# Interface chemistry of an antibody Fv on an actinomycete reactive intermediate/imine deaminase

Target, reactive intermediate/imine deaminase from Actinomycetes (possibly one domain of the full protein): MSISDGPLFPPAVRAGEFVYVSGQASVDETGAIVPGTFAEEMHRSIENVRRVLEAKGLTLSDVVKVNAYVHDPADLAEYNRLYPTYFPWPRPARTTITSCLTDAIKFELDVVAHPSRR

Starting binder, an antibody Fv given as heavy and light variable domains: VH: EVQLVESGGGLVQPGGSLRLSCAASGFTFSRYHFSWVRQAPGKGPEWVANIYAGRGYKHYVDSVKGRFTISRDNAKNSLYLQMNSLRAEDTAVYYCARLSQTPLHWDYWGQGTLVTVSS VL: DIQMTQSPSSLSASVGDRVTVTCRASEFNGALTNWYQQKPGKAPKVLIYATSILQSGVPSRFSGSGSGTDFTLTISSLQPEDFATYYCQQVDQEIFTFGQGTKLEIK

The two are predicted to dock like this:
Amino acid sequence: MSISDGPLFPPAVRAGEFVYVSGQASVDETGAIVPGTFAEEMHRSIENVRRVLEAKGLTLSDVVKVNAYVHDPADLAEYNRLYPTYFPWPRPARTTITSCLTDAIKFELDVVAHPSRR
Amino acid sequence: EVQLVESGGGLVQPGGSLRLSCAASGFTFSRYHFSWVRQAPGKGPEWVANIYAGRGYKHYVDSVKGRFTISRDNAKNSLYLQMNSLRAEDTAVYYCARLSQTPLHWDYWGQGTLVTVSS
Amino acid sequence: DIQMTQSPSSLSASVGDRVTVTCRASEFNGALTNWYQQKPGKAPKVLIYATSILQSGVPSRFSGSGSGTDFTLTISSLQPEDFATYYCQQVDQEIFTFGQGTKLEIK
Repeated sequence: MSISDGPLFPPAVRAGEFVYVSGQASVDETGAIVPGTFAEEMHRSIENVRRVLEAKGLTLSDVVKVNAYVHDPADLAEYNRLYPTYFPWPRPARTTITSCLTDAIKFELDVVAHPSRR
Repeated sequence: EVQLVESGGGLVQPGGSLRLSCAASGFTFSRYHFSWVRQAPGKGPEWVANIYAGRGYKHYVDSVKGRFTISRDNAKNSLYLQMNSLRAEDTAVYYCARLSQTPLHWDYWGQGTLVTVSS
Repeated sequence: DIQMTQSPSSLSASVGDRVTVTCRASEFNGALTNWYQQKPGKAPKVLIYATSILQSGVPSRFSGSGSGTDFTLTISSLQPEDFATYYCQQVDQEIFTFGQGTKLEIK
């Protein structure tokens, strides 16, 4: 049961040159949960981050901090194996926390991004 | 439109050197990662090297380490491969390719430049 | 390093046929599989990435699936322009590995 009729938070907030992206999970364009394998949920969550960054003129290569949330610690090996295919280099600072999501979601992340110097 | 155009291939003797170039256009070059991927006649492709955006971290297939150097010049929208101590098994068409990270895959490729290493 | 083995090495099929190409990784690694199409004299072109995601501009008759060590590319209704060689590819620990290819010939 919703307490409010509007979103509680924006997809991202710009503060100075930094862009702070709210937690993104495996959801479709309507916000409905799309369950899948760990890999599928990780992909969709990161793709949702990419879309939020794109709206701010940024890409995944502009990410400087990743906060990752992995529901089942048994997925940590797969998470670490897939992670470099999304954040290969330059590697952002990273924090990973387990056992922190509902049973409906296998993976979520939030990021901080900063435009790269050219 | 995204374009990648390789040049600098040719015939070289074993032990020789070549420098390959790749000119890019149609996108912001400095924000993207790139690879060289080669393909020997009658064979499948083989990844050779990556260079990443930002600080330019580089990574190579074992068979070319110490002999090949990937580099980029963001001001010239250009990617390079310096190939030294060339061997017959380096004979291939060399492609430059743009490396996407959603996850890692090559979304655009050049037409390639032929390198032939023969006496 | 992971080896990728494709089956079949070659096949002939008619326009309208359903075609399936398989790719097997030598051991389980959790990695996703990409698929590339290469026509004679041309560079490879990505069709599918992340095992099942269709690249923009690629016809919907192409699809990918799989998990573990076994991955497939399916063409639901073969068209004359689909004559090509198809390669699977994975990234594992920043090493990029291609299968040996499947050559598709149109009868």

Enzymes of this family clear reactive enamine and imine intermediates from metabolism. The structures were computed, and every effect on binding was likewise read from a structure prediction model's scoring of the interface; nothing was measured. Residues are numbered sequentially along each chain, not by an antibody scheme.

## The site and the starting contacts

The target surface combined helical residues (His43, Arg50, Leu60, Arg81, Leu82, Thr85, Tyr86) with loop residues (Gly57, Pro88, Trp89, Arg91, Arg118). It was therefore partly nonpolar and partly positive. In the starting model, heavy Tyr52 and Tyr57 lay against target Trp89, and heavy CDR-H3 (Gln101 to Leu104) covered Arg50, Leu60, Thr85, Tyr86 and Pro88. Heavy Arg31 reached Gly57, Asp62 and Arg118. On the light chain, Asn29 and Asp92 met Arg81, Leu32 met Leu82, Ile53 met His43, Val91 met Thr85, and Glu94 paired with Arg91.

Each variant below was built on the working design, meaning the best binder so far by prediction.

## Light framework and heavy CDR-H3

The first variant carried light Y49F. Tyr49, a framework residue, only grazed target His43. Y49F was expected to weaken binding, so the working design stayed as it was. Phe49 was not placed with confidence. The change removed only a hydroxyl, whose polarity may have mattered, but the contacts do not show how.

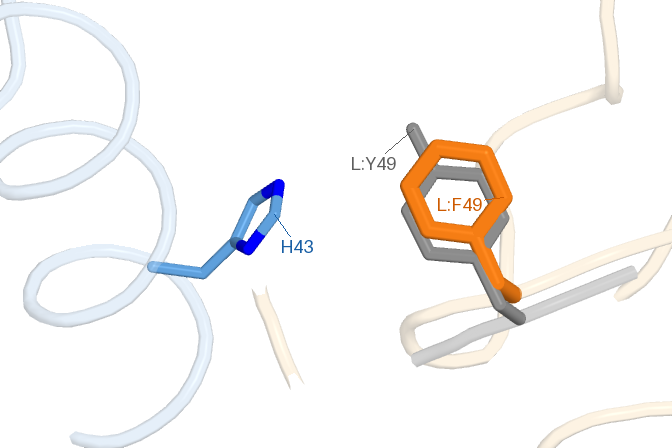
Light Y49F near target His43, with the old side chain in gray, the new one in orange and target residues in blue. Throughout, dashed lines are the polar contacts of just the one model drawn; only those that persist from model to model count as bonds in the text.

The next variant carried heavy P103T, in CDR-H3. Pro103 packed against target Thr85 and Tyr86. Per the model, P103T probably impaired recognition of the target, and severely; it was not kept. The model gave no reliable position for Thr103. A likely reason is that threonine offered less nonpolar surface to Tyr86 than proline did.

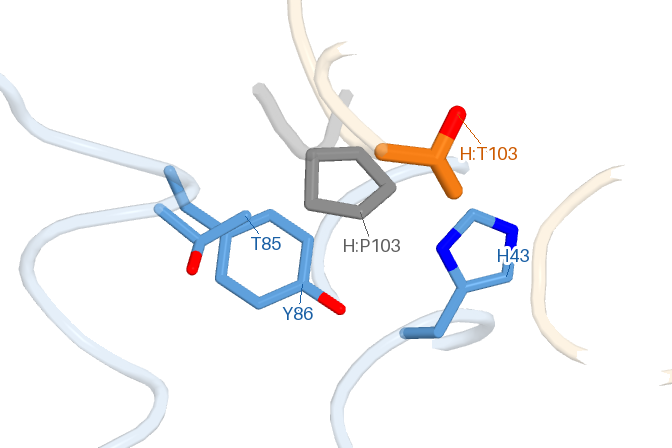
Heavy P103T beside target His43, Thr85 and Tyr86.

Heavy Y57F/L104Y joined a CDR-H2 change to a CDR-H3 change. Tyr57 packed on target Trp89; Leu104 packed on Thr85 and Pro88 and shared a backbone-to-backbone hydrogen bond with Thr85. What followed for binding, by prediction, was marked impairment, and the working design was retained. Neither new side chain settled confidently. Tyrosine's greater bulk at 104 may have been hard to accommodate, but the pair cannot be separated.

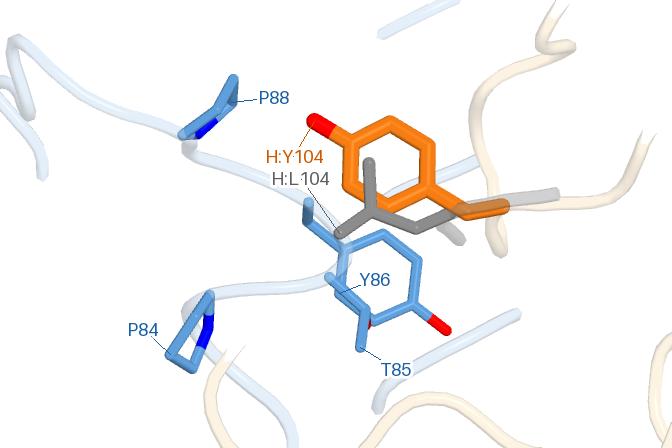
Heavy L104Y, from the paired variant, near target Pro84, Thr85, Tyr86 and Pro88.

Heavy Q101F followed, also in CDR-H3. Gln101 packed on target Leu60 and Pro88, and its side chain hydrogen-bonded to the backbone of Tyr86. As far as binding the target went, Q101F was predicted to be strongly detrimental, and it was dropped. Phe101 had no dependable placement. Phenylalanine cannot make the side-chain hydrogen bond that glutamine made, which probably contributed.

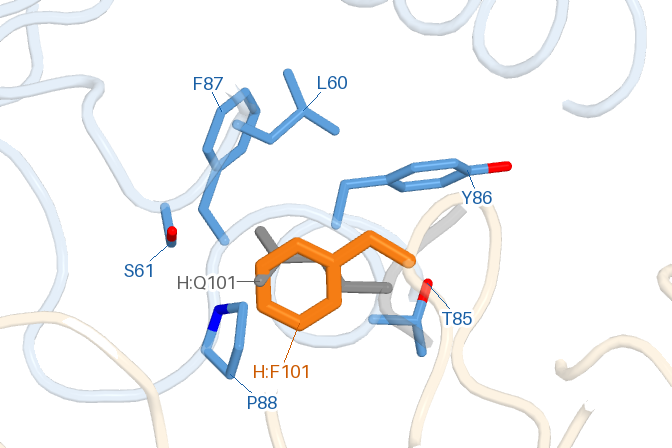
Heavy Q101F near target Leu60, Ser61, Thr85, Tyr86, Phe87 and Pro88.

## Heavy CDR-H2, light CDR-L1 and heavy CDR-H1

Heavy Y57K was combined with light N29V. Tyr57 packed on target Trp89, while Asn29 packed on Arg81 and hydrogen-bonded to it through its own backbone. The pair was expected to weaken binding, and neither change was carried forward. Lys57 still packed on Trp89 but brought its positive charge close to target Arg91, a plausible cost. Val29 kept both contacts of Asn29, so its share is unclear.

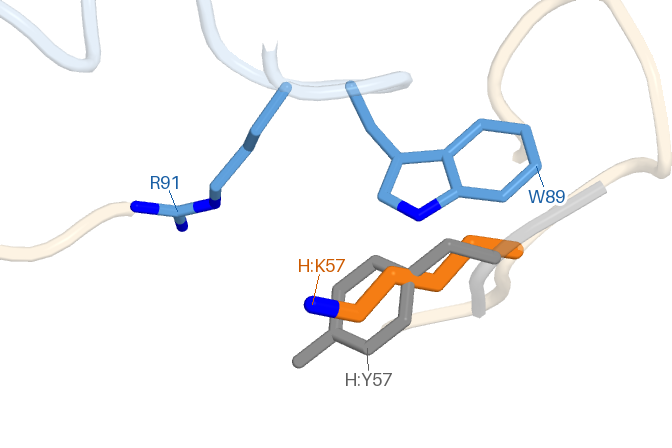
Heavy Y57K, from the paired variant, near target Trp89 and Arg91.

Light N29H then tested the same CDR-L1 position alone. Asn29 had the same two contacts with target Arg81. Per the model, N29H probably left recognition of the target intact, and the working design kept Asn29. His29 preserved the packing and the backbone hydrogen bond and added a hydrogen bond to Arg81. That extra bond apparently brought little net gain.

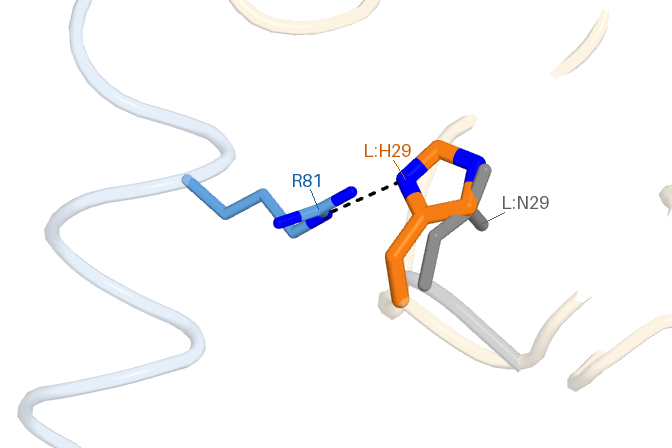
Light N29H against target Arg81.

Heavy R31N altered CDR-H1. Arg31 hydrogen-bonded to the backbone of target Gly57, formed a salt bridge with Asp62, and packed on Arg118 despite the like charge. What followed for binding was, by prediction, no net effect, so Arg31 stayed. Asn31 made only a marginal approach to Ser61. Losing the Asp62 attraction may have been offset by losing the repulsion from Arg118.

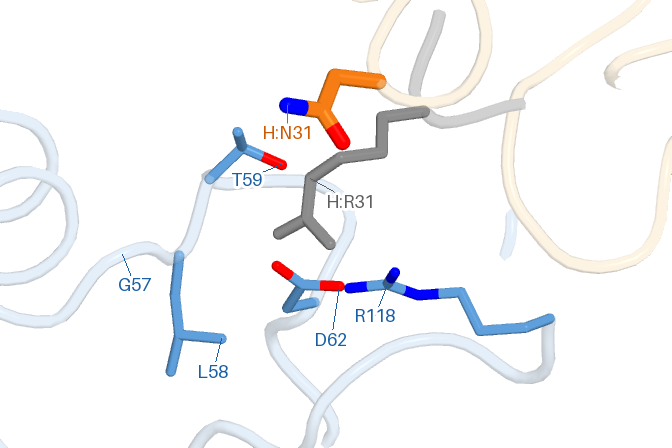
Heavy R31N near target Gly57, Leu58, Thr59, Asp62 and Arg118.

## Light CDR-L3, heavy CDR-H1 and the light-chain helix contacts

Light E94L changed CDR-L3. Glu94 formed a salt bridge with target Arg91. As far as binding the target went, E94L was predicted to be beneficial, and it entered the working design. Leu94 packed on Pro84 and Pro88 instead. Nonpolar contact with two prolines probably outweighed the lost charge pair.

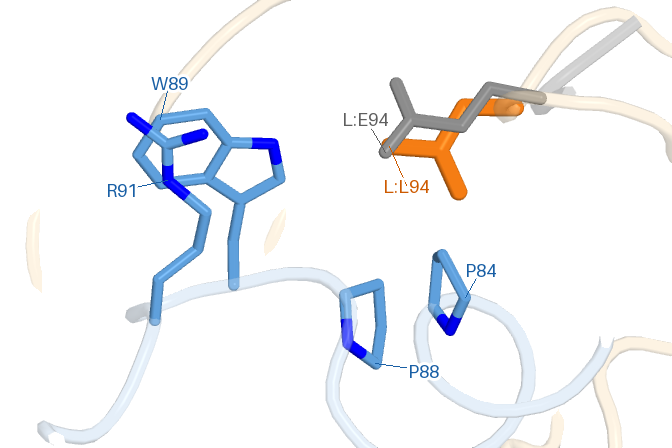
Light E94L near target Pro84, Pro88, Trp89 and Arg91.

Heavy R31H returned to CDR-H1. In the updated model, Arg31 kept only its hydrogen bond to the backbone of target Gly57. R31H was expected to improve binding and was carried forward. His31 packed on Thr59. Because asparagine at this position had been roughly neutral, removing the arginine charge does not look sufficient; the histidine ring's added contact may have made the difference.

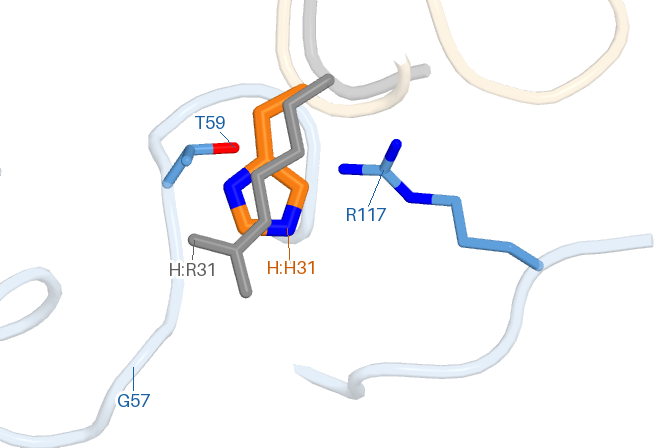
Heavy R31H near target Gly57, Thr59 and Arg117.

Light G30V/I53F changed CDR-L1 and CDR-L2 together. Gly30 lay at the edge of target Glu78, Arg81 and Leu82, and Ile53 packed on His43. Per the model, the pair probably enhanced recognition of the target, and both changes joined the working design. Val30 packed on Glu78 and Arg81, while Phe53 packed on Glu40, His43 and Arg44. Light Tyr49 now packed on His43 and light Ser52 hydrogen-bonded to Glu40, though light Asn29 lost its packing on Arg81. The larger side chains probably filled more of the surface, but their separate shares are unknown.

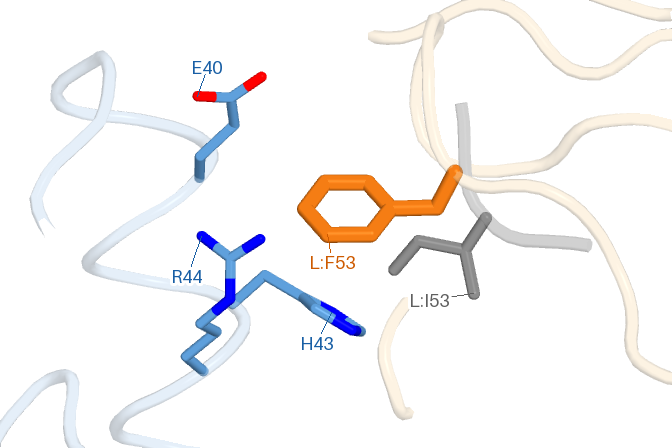
Light I53F, from the paired variant, near target Glu40, His43 and Arg44.

## Heavy CDR-H3 and the light-chain rim

Heavy Q101R revisited the CDR-H3 glutamine, which still packed on target Leu60 and Pro88 and hydrogen-bonded to the backbone of Tyr86. What followed for binding was, by prediction, severe impairment, and Gln101 was retained. Arg101 could not be positioned with confidence. A longer, charged side chain probably suited the nonpolar contacts at Leu60 and Pro88 poorly.

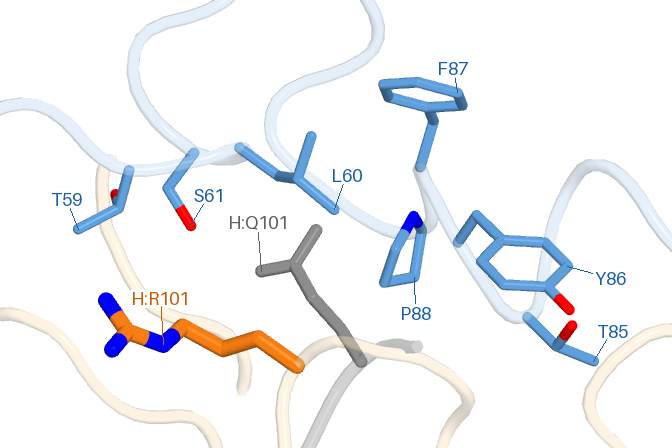
Heavy Q101R near target Thr59, Leu60, Ser61, Thr85, Tyr86, Phe87 and Pro88.

Light Y49W/L94Y enlarged two light-chain residues. Tyr49 packed on target His43 and Leu94 on Pro84. As far as binding the target went, the pair was predicted to be strongly detrimental, and the working design was unchanged. Locally, contacts grew: Trp49 packed on His43 and Glu47, while Tyr94 packed on Pro84 and hydrogen-bonded to its backbone and to Arg91. Elsewhere, heavy Gln101 lost Leu60 and its hydrogen bond to Tyr86, and heavy Tyr52 lost Trp89. The added bulk may have shifted the heavy chain; which change was responsible is unresolved.

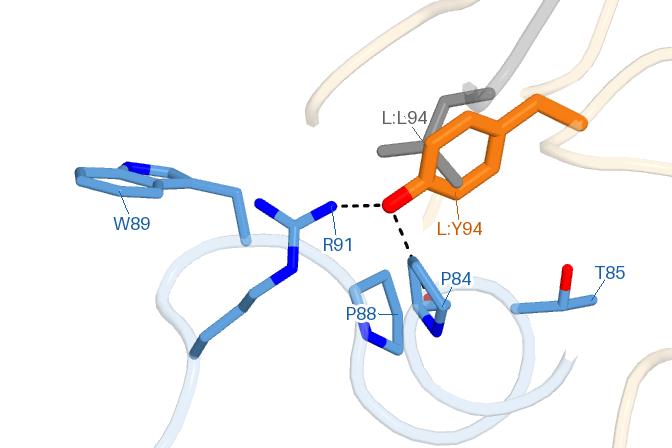
Light L94Y, from the paired variant, near target Pro84, Thr85, Pro88, Trp89 and Arg91.

Light A31I modified CDR-L1, where Ala31 only brushed target Arg81. A31I was expected to leave binding as it was, and Ala31 remained. Ile31 packed on Glu78, Arg81 and Leu82, and heavy Thr102 gained contact with Leu60, but light Ser52 lost its hydrogen bond to Glu40. The gains and the loss may have cancelled.

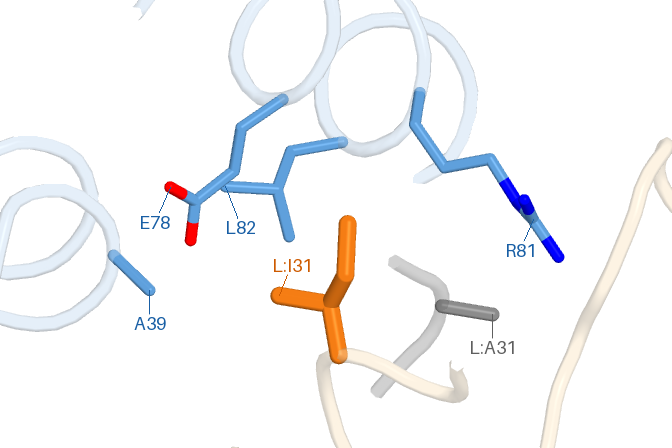
Light A31I near target Ala39, Glu78, Arg81 and Leu82.

## Heavy CDR-H2 and the central contacts

Heavy Y57K was now tried alone, replacing the tyrosine that packed on target Trp89. Per the model, Y57K probably left recognition of the target intact; Tyr57 was kept. Lys57 also packed on Trp89, and this time no close approach to Arg91 appeared. The lysine's long chain may have covered the tryptophan about as well as the ring did.

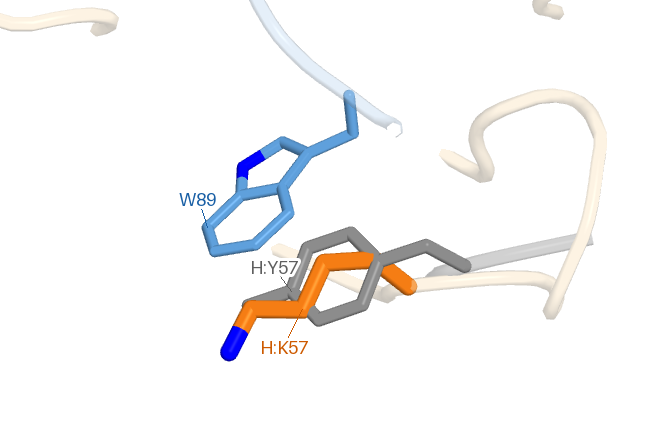
Heavy Y57K, as a single change, against target Trp89.

Heavy S30N/Y52T paired CDR-H1 with CDR-H2. Ser30 barely reached target Arg118, whereas Tyr52 packed on Pro88 and Trp89. What followed for binding was, by prediction, pronounced impairment, and the working design stood. Asn30 held no steady contact, and Thr52 kept only Trp89. Heavy His33 and His59 gained contacts with Trp89, and His33 a hydrogen bond to Ser61, but heavy Tyr57 lost Trp89. The lost aromatic surface at 52 is a likely cause, though the pair was not separated.

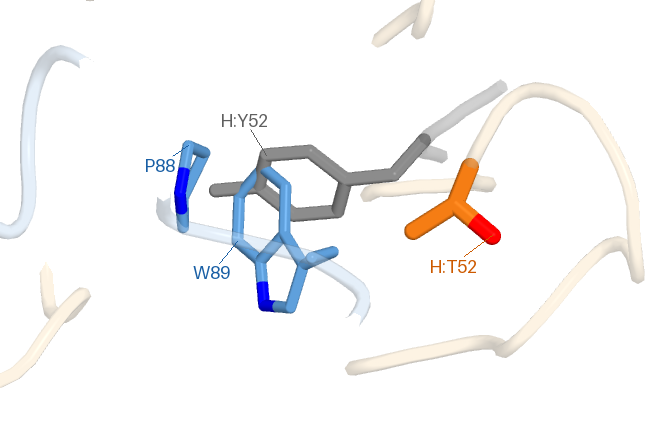
Heavy Y52T, from the paired variant, near target Pro88 and Trp89.

Heavy L104Y/light F53G changed both chains. Leu104 packed on target Thr85 and Pro88 and held its backbone hydrogen bond with Thr85; Phe53 packed on Glu40, His43 and Arg44. As far as binding the target went, the pair was predicted to be strongly detrimental, and it was rejected. Neither new residue had a trustworthy placement. Glycine has no side chain to replace the phenylalanine contacts, but the share due to Tyr104 remains unknown.

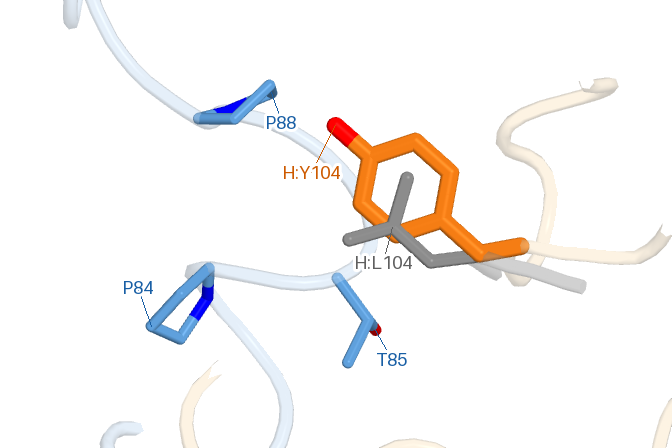
Heavy L104Y, from the variant that also carried light F53G, near target Pro84, Thr85 and Pro88.

Heavy T102V/light L32I changed CDR-H3 and CDR-L1. Thr102 packed on target Arg50 and Leu32 on Leu82. The pair was expected to improve binding, and both changes were adopted. Val102 packed on Glu47, Arg50, Leu60 and Tyr86; Ile32 packed on Leu82 and Thr85. Heavy Ser30 and His31 also gained packing on Arg118. Valine's less polar side chain probably suited Leu60 and Tyr86, but the pair shares the credit.

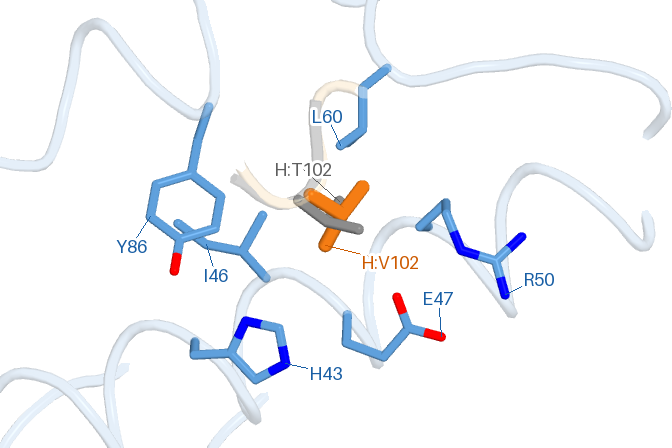
Heavy T102V, from the paired variant, near target His43, Ile46, Glu47, Arg50, Leu60 and Tyr86.

## The final interface

The last working design was the best overall, predicted to bind far better than the starting binder. It carried heavy R31H/T102V and light G30V/L32I/I53F/E94L.

Final binder, heavy and light variable domains: VH: EVQLVESGGGLVQPGGSLRLSCAASGFTFSHYHFSWVRQAPGKGPEWVANIYAGRGYKHYVDSVKGRFTISRDNAKNSLYLQMNSLRAEDTAVYYCARLSQVPLHWDYWGQGTLVTVSS VL: DIQMTQSPSSLSASVGDRVTVTCRASEFNVAITNWYQQKPGKAPKVLIYATSFLQSGVPSRFSGSGSGTDFTLTISSLQPEDFATYYCQQVDQLIFTFGQGTKLEIK

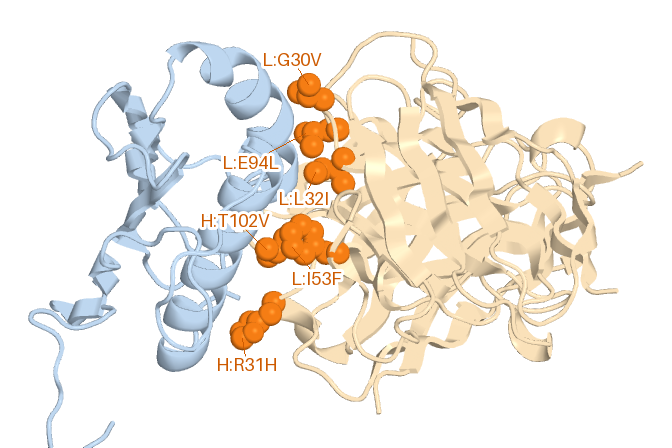
The whole final complex, with the target in pale blue, the binder in pale orange and the side chains that differ from the start as orange spheres.

## What this target wants from a binder

The predictions favor a heavy CDR-H3 that fits closely over target Leu60, Thr85, Tyr86 and Pro88. Gln101 is best kept: both an aromatic and a charged replacement were predicted to be severely harmful. Pro103 also appears important, since threonine failed there. Leu104 is a sensible choice, although tyrosine was only tested alongside other changes. At 102, a small nonpolar residue such as valine is favored, with the credit shared with light Ile32.

Against target Trp89, an aromatic residue at heavy 52 is the safer choice, though its replacement was tested only in a pair. Heavy 57 looks more tolerant: lysine alone was roughly neutral. At heavy 31, histidine was favored over arginine, while asparagine offered no clear gain over it.

On the light chain, leucine at 94 suits the proline surface better than glutamate. A broad aromatic at 53 seems suited to Glu40, His43 and Arg44, with its benefit shared with Val30. Tyr49 is best left alone, as removing its hydroxyl was predicted to hurt; tryptophan there was tested only with L94Y. Positions 29 and 31 offered little: histidine and isoleucine, respectively, were about neutral.

Above all, the predictions advise against disturbing the central CDR-H3 contacts, and against judging a change by its new local contacts alone.